Researcher: The target is RNA polymerase subunit sigma-70 from Pseudomonadota, possibly just one domain of it.

Target sequence: MSDTDPRAQIISLLPRLRRFAHGLTRDGQQADDLVQSACLKALERWHQYQADTNLASWMFRIVQTTWLDEYRARQRHKTDANSDALPEQTGEDGRQVVERRSELRAVRDALQRLPQDQREVLMLVTVDGLTYQEAAQALGIPAGTVMSRLARARIKLANALSGKGD

Starting 88-residue minibinder: MIEFEDIDFDNLTPEELNEYMRELEKELSEHAKKHGENSPDGELFEKMRKVLRRFPKEVEFGDLTDTELFWLRILFLAFKKYLKEREQ

Computed backbone of the complex, before any changes:
């Protein structure tokens, strides 16, 4: 009955938080860990949530900043290996790789290779259904930036995938 | 033309996804013609149509792994919602 319990409100968002986290981490297990960390931070910081604002945007912000903090920590500990390239696709779980599934791998690879800022807006607006203003609030960027990143993401996907059948 | 409401990402079954992707391919073809193949929007619609057409007819959508379904749903929504924004 009451939606004022912070745990109940956060639990209702879990499927949406998991989808967003999966888009950020590009790995379902890492996404679960990220959501767990973000939920713990949200409960610790619940007094900072302004009840007249969008809870989902606030939670998406916590997920995104938690991910960025982890990314920054990894960059500080990165050795002098010559790789400053995008994360390489590690070997997939071999159980699911089948030669006939090359188009499905291409889709996953194209989405995973999107720049992070483009993937974030795709996950919030296209997948989760936030308005441009709600996504802008979650990411701390102008709404026009959300629109331009989304447009670029769609173009990049179409370009990357339309050339695969040479 | 089929009008799509907000699609529930988590409840989009593989069979529904297959049907919706085939419908989207047709819609993209129609809109590419309306905008002209040489216009920026027409070129993009045609690229999106070609992407959707490359899925083999014998790919068993019921055999998709959860990971494959996750990314394929995202691709479909990206193209579908772009088309909706550009409808006249």
């Amino acid at each position: 009955m009451s939606d004022t319990d912070p745990r109940a409100q956060i639990i209702s968002l879990l499927p949406r938080l998991r989808r967003f986290a999966h888009g950020l981490t590009r790995d379902g297990q890492q996404a679960d860990d990220l959501v767990q960390s973000a939920c713990l931070k949200a409960l610790e910081r619940w007094h900072q949530y302004q009840a007249d604002t969008n809870l989902a945007s606030w939670m998406f912000r916590i997920v995104q900043t938690t991910w960025l903090d982890e990314y920054r920590a990894r960059q500080r500990h990165k050795t002098d290996a010559n790789s400053d390239a995008l994360p390489e696709q590690t070997g997939e779980d071999g159980r699911q790789v089948v030669e006939r599934r090359s188009e499905l791998r291409a889709v996953r690879d194209a989405l995973q290779r999107l720049p992070q800022d483009q993937r974030e807006v795709l996950m919030l607006v296209t997948v989760d259904g936030l308005t441009y203003q709600e996504a802008a609030q979650a990411l701390g960027i102008p709404a026009g930036t959300v629109m331009s990143r989304l447009a670029r993401a769609r173009i990049k996907l179409a370009n990357a995938l339309s050339g695969k059948g040479d | 033309m089929i009008e799509f409401e907000d699609i529930d990402f988590d409840n989009l079954t593989p069979e529904e996804l297959n049907e919706y992707m085939r419908e989207l391919e047709k819609e993209l073809s129609e809109h590419a013609k309306k905008h002209g193949e040489n216009s920026p929007d027409g070129e993009l619609f045609e690229k999106m149509r070609k992407v959707l057409r490359r899925f083999p007819k014998e790919v068993e959508f019921g055999d998709l792994t959860d990971t494959e379904l996750f990314w394929l749903r995202i691709l479909f929504l990206a193209f579908k919602k772009y088309l909706k924004e550009r409808e006249q």

Where does the binder sit?

Modeller: Its second and third helices cover a mostly helical site, where target L104, V107, L111 and L161 offer a hydrophobic surface and target R19, R101 and R154 supply positive charge. All structures and binding effects here are computed predictions, plausible but not measured.

Researcher: What do the binder replacements L77I and A78M, written L77->I and A78->M, do together?

Modeller: On the third helix, L77 grazes target T126 and V127, and A78 grazes target L122, T126, R154 and L157. The mutant scores far below the start, with no reliable binding pose. Methionine may crowd the alanine's space, though either replacement could be responsible.

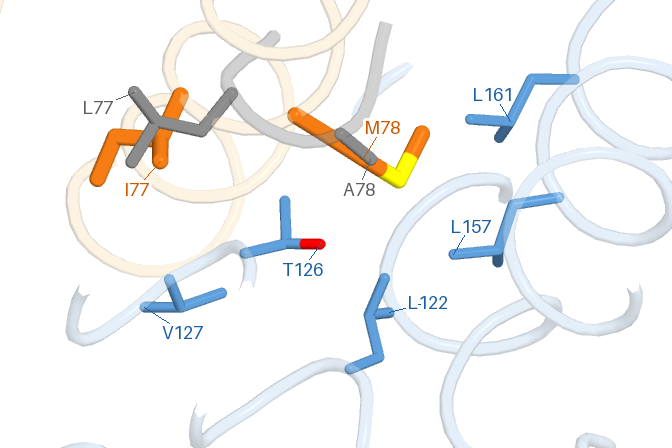
A78->M and L77->I near target L122, T126, V127 and L157, with old side chains gray, new ones orange and target residues blue. In every panel, a dashed line is a polar contact in that particular model; the text follows the consensus of the predictions, so the two can differ.

Researcher: And T67->D?

Modeller: T67, on the third helix, has no lasting target contact. The modelled interface improves, making this mutant the current lead. The aspartate forms a salt bridge with target R108, so charge pairing probably explains the gain.

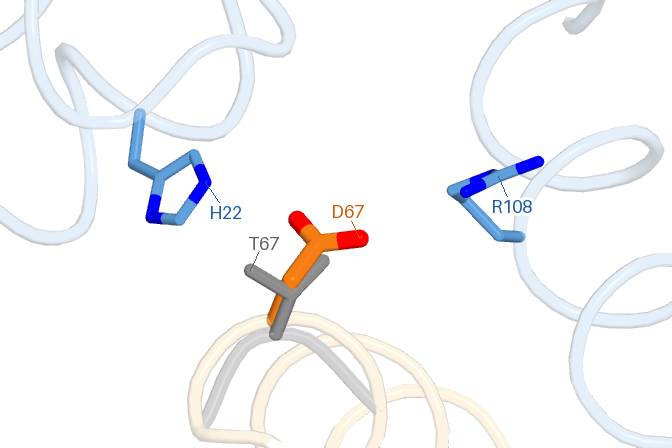
T67->D beside target H22 and R108.

Researcher: What about G62->Y?

Modeller: This loop glycine makes no regular contact. The mutant scores level with the current lead and is not kept. Binder E60 now meets target R100, but the tyrosine itself finds no partner.

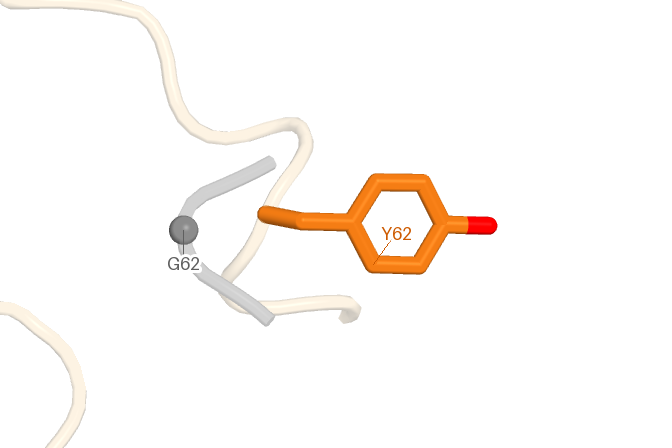
G62->Y, with no target residue near enough to draw.

Researcher: How do D10->E and K47->R fare?

Modeller: Loop residue D10 pairs with target R19, while second-helix K47 hydrogen-bonds to target N159 and rests against S162. The mutant is expected to be a weaker binder. Both polar links survive, but the contact with target S162 disappears, which may contribute.

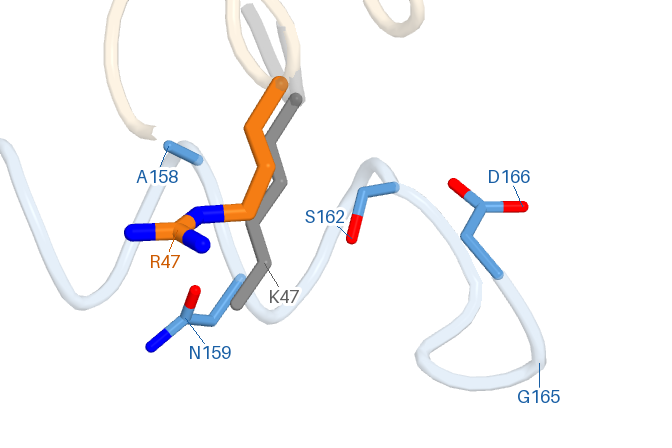
K47->R near target A158, N159 and S162.

Researcher: And K47->L with W71->L?

Modeller: K47 has those same partners, and third-helix W71 lies against target R26, R108, L111 and Q112. This mutant underperforms badly in silico and cannot be placed with confidence. Leucine cannot supply the lysine's hydrogen bond, one possible cause.

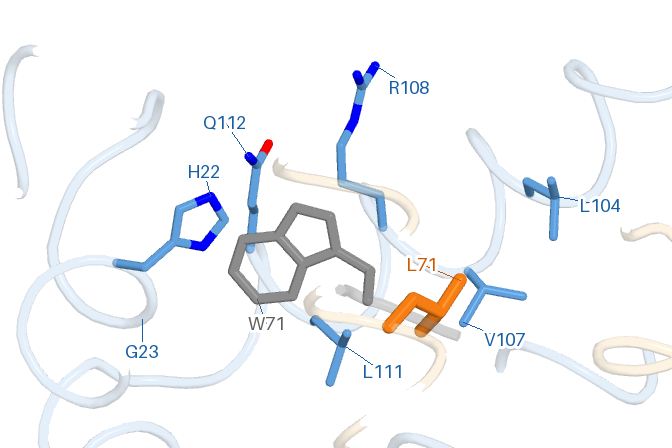
W71->L among target R108, L111 and Q112.

Researcher: What happens with E68->M and E85->A?

Modeller: Both sit on the third helix. E68 forms a salt bridge with target R101 and touches L104; E85 forms one with target R154 and hydrogen-bonds to Y132. The modelled interface deteriorates sharply. Methionine retains only target L104, and alanine holds nothing, so losing two charge pairs is the likely cost.

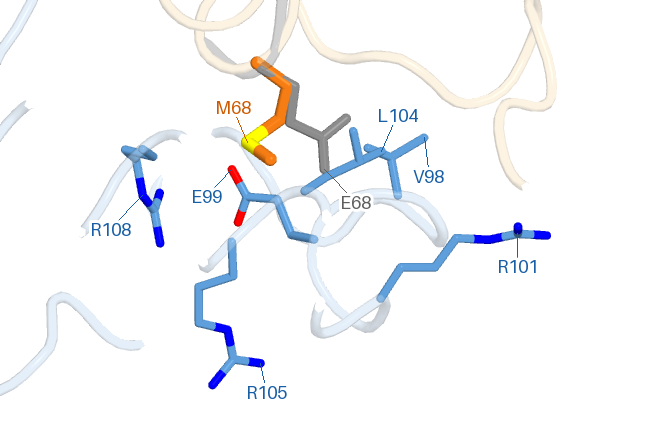
E68->M near target R101 and L104.

Researcher: And E68->G alone?

Modeller: This removes the side chain that meets target R101 and L104, and the mutant is predicted to bind more weakly. Glycine only brushes target E99 and L104. The salt bridge goes, as does binder D63's backbone hydrogen bond to target R101, suggesting that the glutamate helps position that arginine.

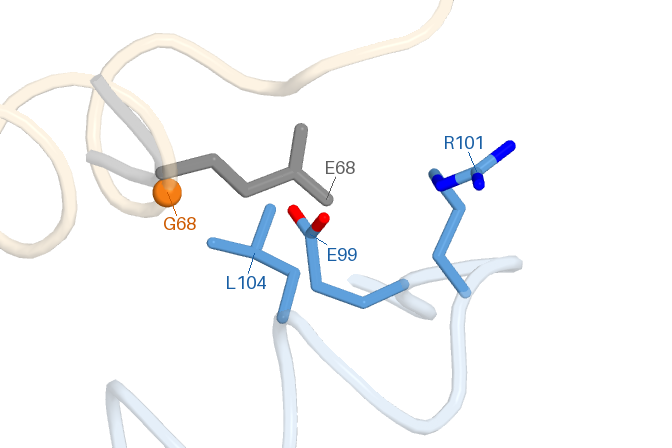
E68->G beside target E99, R101 and L104.

Researcher: What about F9->M, D10->E, L64->M and F79->Y?

Modeller: In the loops, F9 touches target R19 and V127, D10 pairs with target R19, and L64 meets target L104. Third-helix F79 rests on target A158. The mutant scores far below the current lead, without a dependable pose. Several hydrophobic contacts may be disturbed at once, but no single cause is isolated.

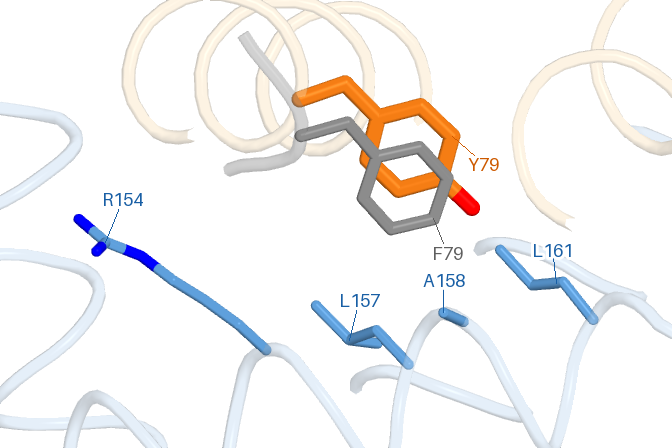
F79->Y near target R154, A158 and L161.

Researcher: And W71->N with K81->S?

Modeller: W71 contacts target R26, R108, L111 and Q112. Further along that helix, K81 leans on target T126 and hydrogen-bonds to its backbone. The mutant outperforms the current lead in silico and takes its place. N71 keeps target L111, S81 hydrogen-bonds to target R154, and binder D67 trades its salt bridge for contacts with target D27 and G28. Smaller side chains may let the helix settle differently, though neither earns separate credit.

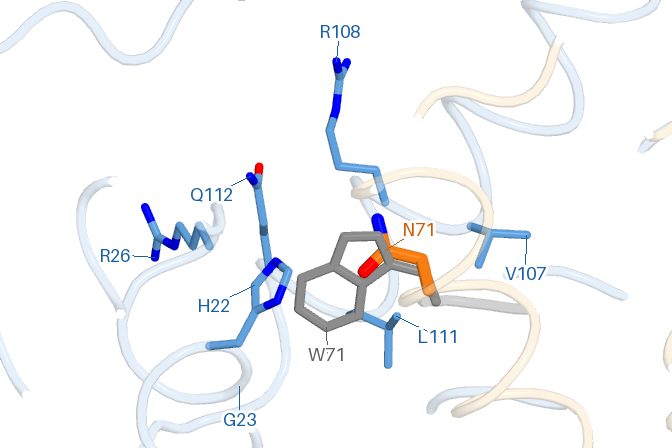
W71->N among target R26, R108, L111 and Q112.

Researcher: What do F9->P, E58->I, L77->F and R86->M do?

Modeller: F9 touches target R19 and V127, second-helix E58 skims target R100 and E103, L77 meets target V127, and R86 has no regular partner. Predicted binding is essentially unchanged, so the current lead stays. P9 and F77 retain the old contacts, M86 remains free, and I58 lies against target R100, E103 and L104. Gains may be offset by losses, including binder D67's contacts.

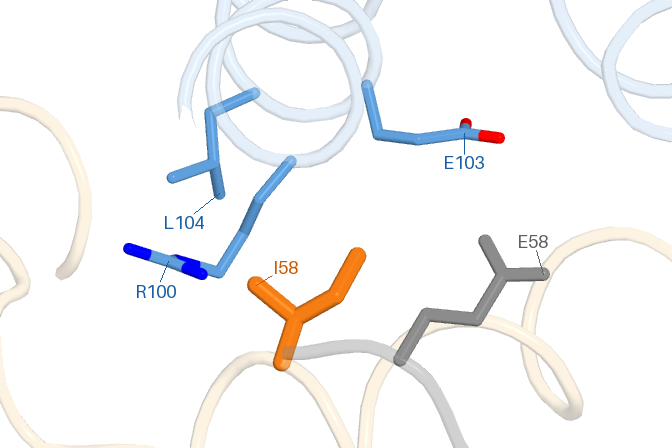
E58->I beside target R100, E103 and L104.

Researcher: How about E68->F, L72->V, A78->S and S81->W?

Modeller: Along the third helix, E68 pairs with target R101, L72 touches target L104, and A78 grazes target R154, to which S81 hydrogen-bonds. The mutant is expected to be a much weaker binder, and no trustworthy pose emerges. Lost charge and added bulk are both plausible causes.

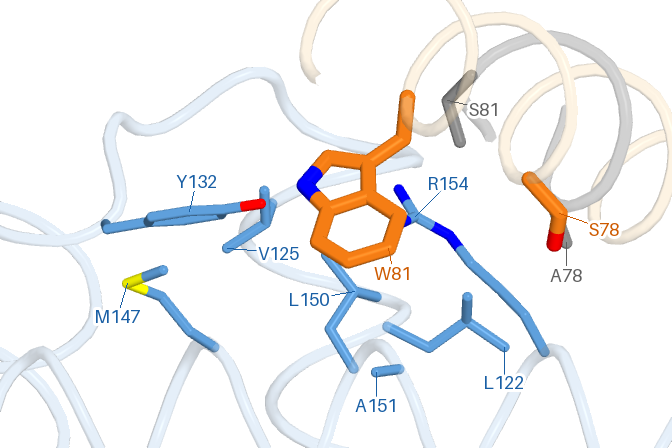
S81->W and A78->S, laid onto the earlier design's pose, near target L122, Y132 and R154.

Researcher: What does G62->Y do in this background?

Modeller: The glycine still lacks a partner, and the mutant scores about the same, so it is set aside. Tyrosine again makes no lasting contact. Binder R54 gains target E103, while binder D67 loses target D27 and G28.

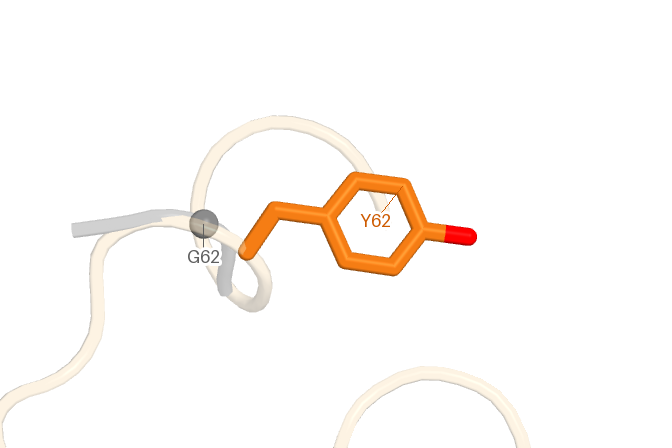
G62->Y, with no target residue within drawing range.

Researcher: And F4->D with F70->Q?

Modeller: Loop residue F4 just reaches target T126, while third-helix F70 covers target H22 and G23. The modelled interface deteriorates. D4 has no partner, Q70 only skims target R19, and binder I74 loses target L122. Losing the ring at binder position 70 plausibly loosens this patch, although F4->D may contribute.

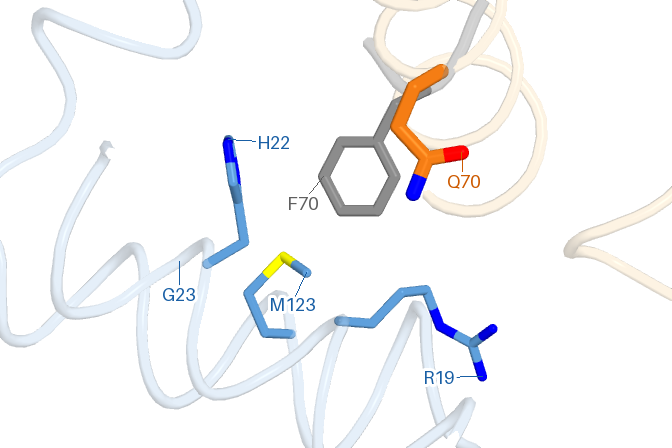
F70->Q near target R19, H22 and G23.

Researcher: What about T65->H and E85->K?

Modeller: Loop residue T65 makes no steady contact, whereas E85 engages target Y132 and R154. The mutant is predicted to bind far more weakly, and its placement is uncertain. Lysine would put a positive charge near target R154, so repulsion is a reasonable suspicion.

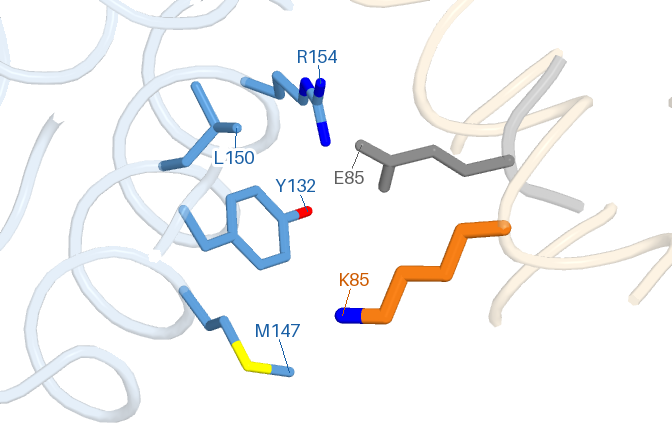
E85->K, laid onto the earlier design's pose, near target Y132 and R154.

Researcher: And L72->T with A78->Q?

Modeller: L72 rests against target L104, and A78 lightly touches target L122, T126, R154 and L157. The mutant scores far below the current lead. Threonine scarcely reaches target L104, while glutamine presses against target R154 and L157. Lost hydrophobic contact or a poorly accommodated polar group could explain it.

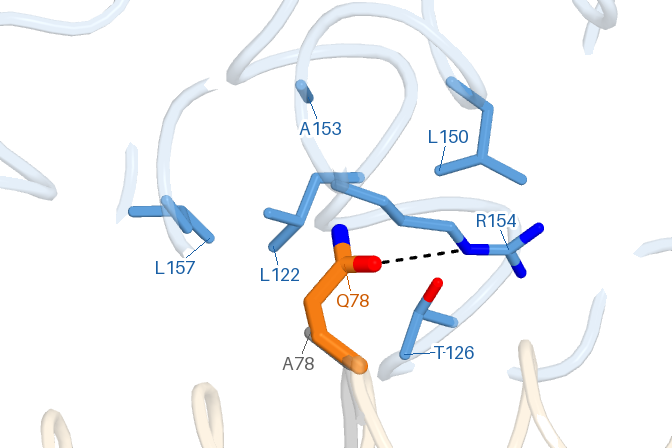
A78->Q among target L122, T126, R154 and L157.

Researcher: How does E68->D fare?

Modeller: E68 still pairs with target R101 and touches L104. The mutant underperforms in silico. Aspartate keeps target L104, but both the salt bridge and binder D63's hydrogen bond to target R101 vanish. The charge is unchanged, so the shorter reach is probably responsible.

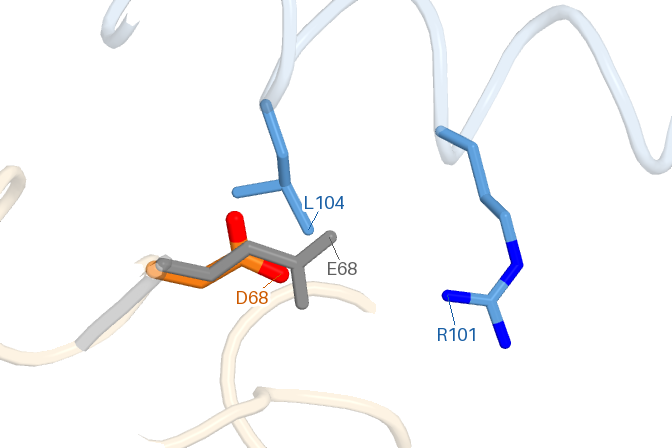
E68->D beside target R101 and L104.

Researcher: What about F55->L, F61->K, G62->Y and L77->F?

Modeller: Second-helix F55 touches target E103 and V107, F61 and G62 have no regular partners, and L77 meets target V127. The mutant is predicted to bind more tightly and becomes the current lead. L55 keeps target V107, K61 stays free, and F77 spans target T126 and V127. Y62 now lies against target R100 and R101, hydrogen-bonding to the latter's backbone, and binder E58 bonds to target E103's backbone. Since G62->Y alone changes little, neighbouring replacements may help it reach the target.

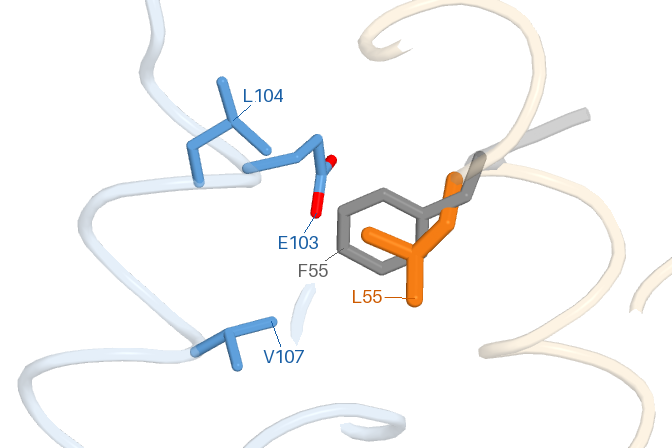
F55->L near target E103, L104 and V107.

Researcher: Which design is best overall?

Modeller: That one, which scores far above the start and has a confidently predicted interface. It carries F55->L, F61->K, G62->Y, T67->D, W71->N, L77->F and K81->S.

Final sequence: MIEFEDIDFDNLTPEELNEYMRELEKELSEHAKKHGENSPDGELFEKMRKVLRRLPKEVEKYDLTDDELFNLRILFFAFKSYLKEREQ

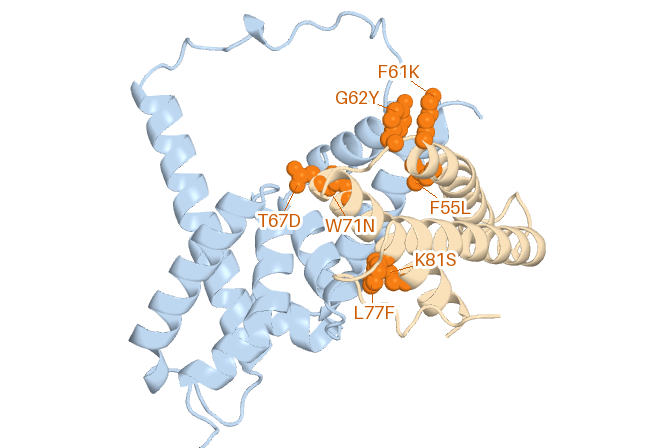
The final complex, with the target pale blue, the binder pale orange and side chains differing from the start as orange spheres.

Researcher: What does this target want from a binder?

Modeller: The predictions favor a hydrophobic helix face flanked by acidic residues. Binder F70, L72, I74, L75 and F79 supply that face. Glutamate at binder position 68 is the best-supported preference, reaching target R101 where aspartate and glycine do not. Binder E85 and D10 pair with target R154 and R19, and binder K47 hydrogen-bonds to target N159. Binder D67 helps when introduced, although its salt bridge does not persist.

The predictions also favor the binder's smaller polar N71 and S81 as a pair, and L55, K61, Y62 and F77 as a group. They argue against shortening E68 and, less directly, against removing E85's negative charge, making binder positions 70 or 72 polar, or enlarging A78, since those replacements appear only in combinations.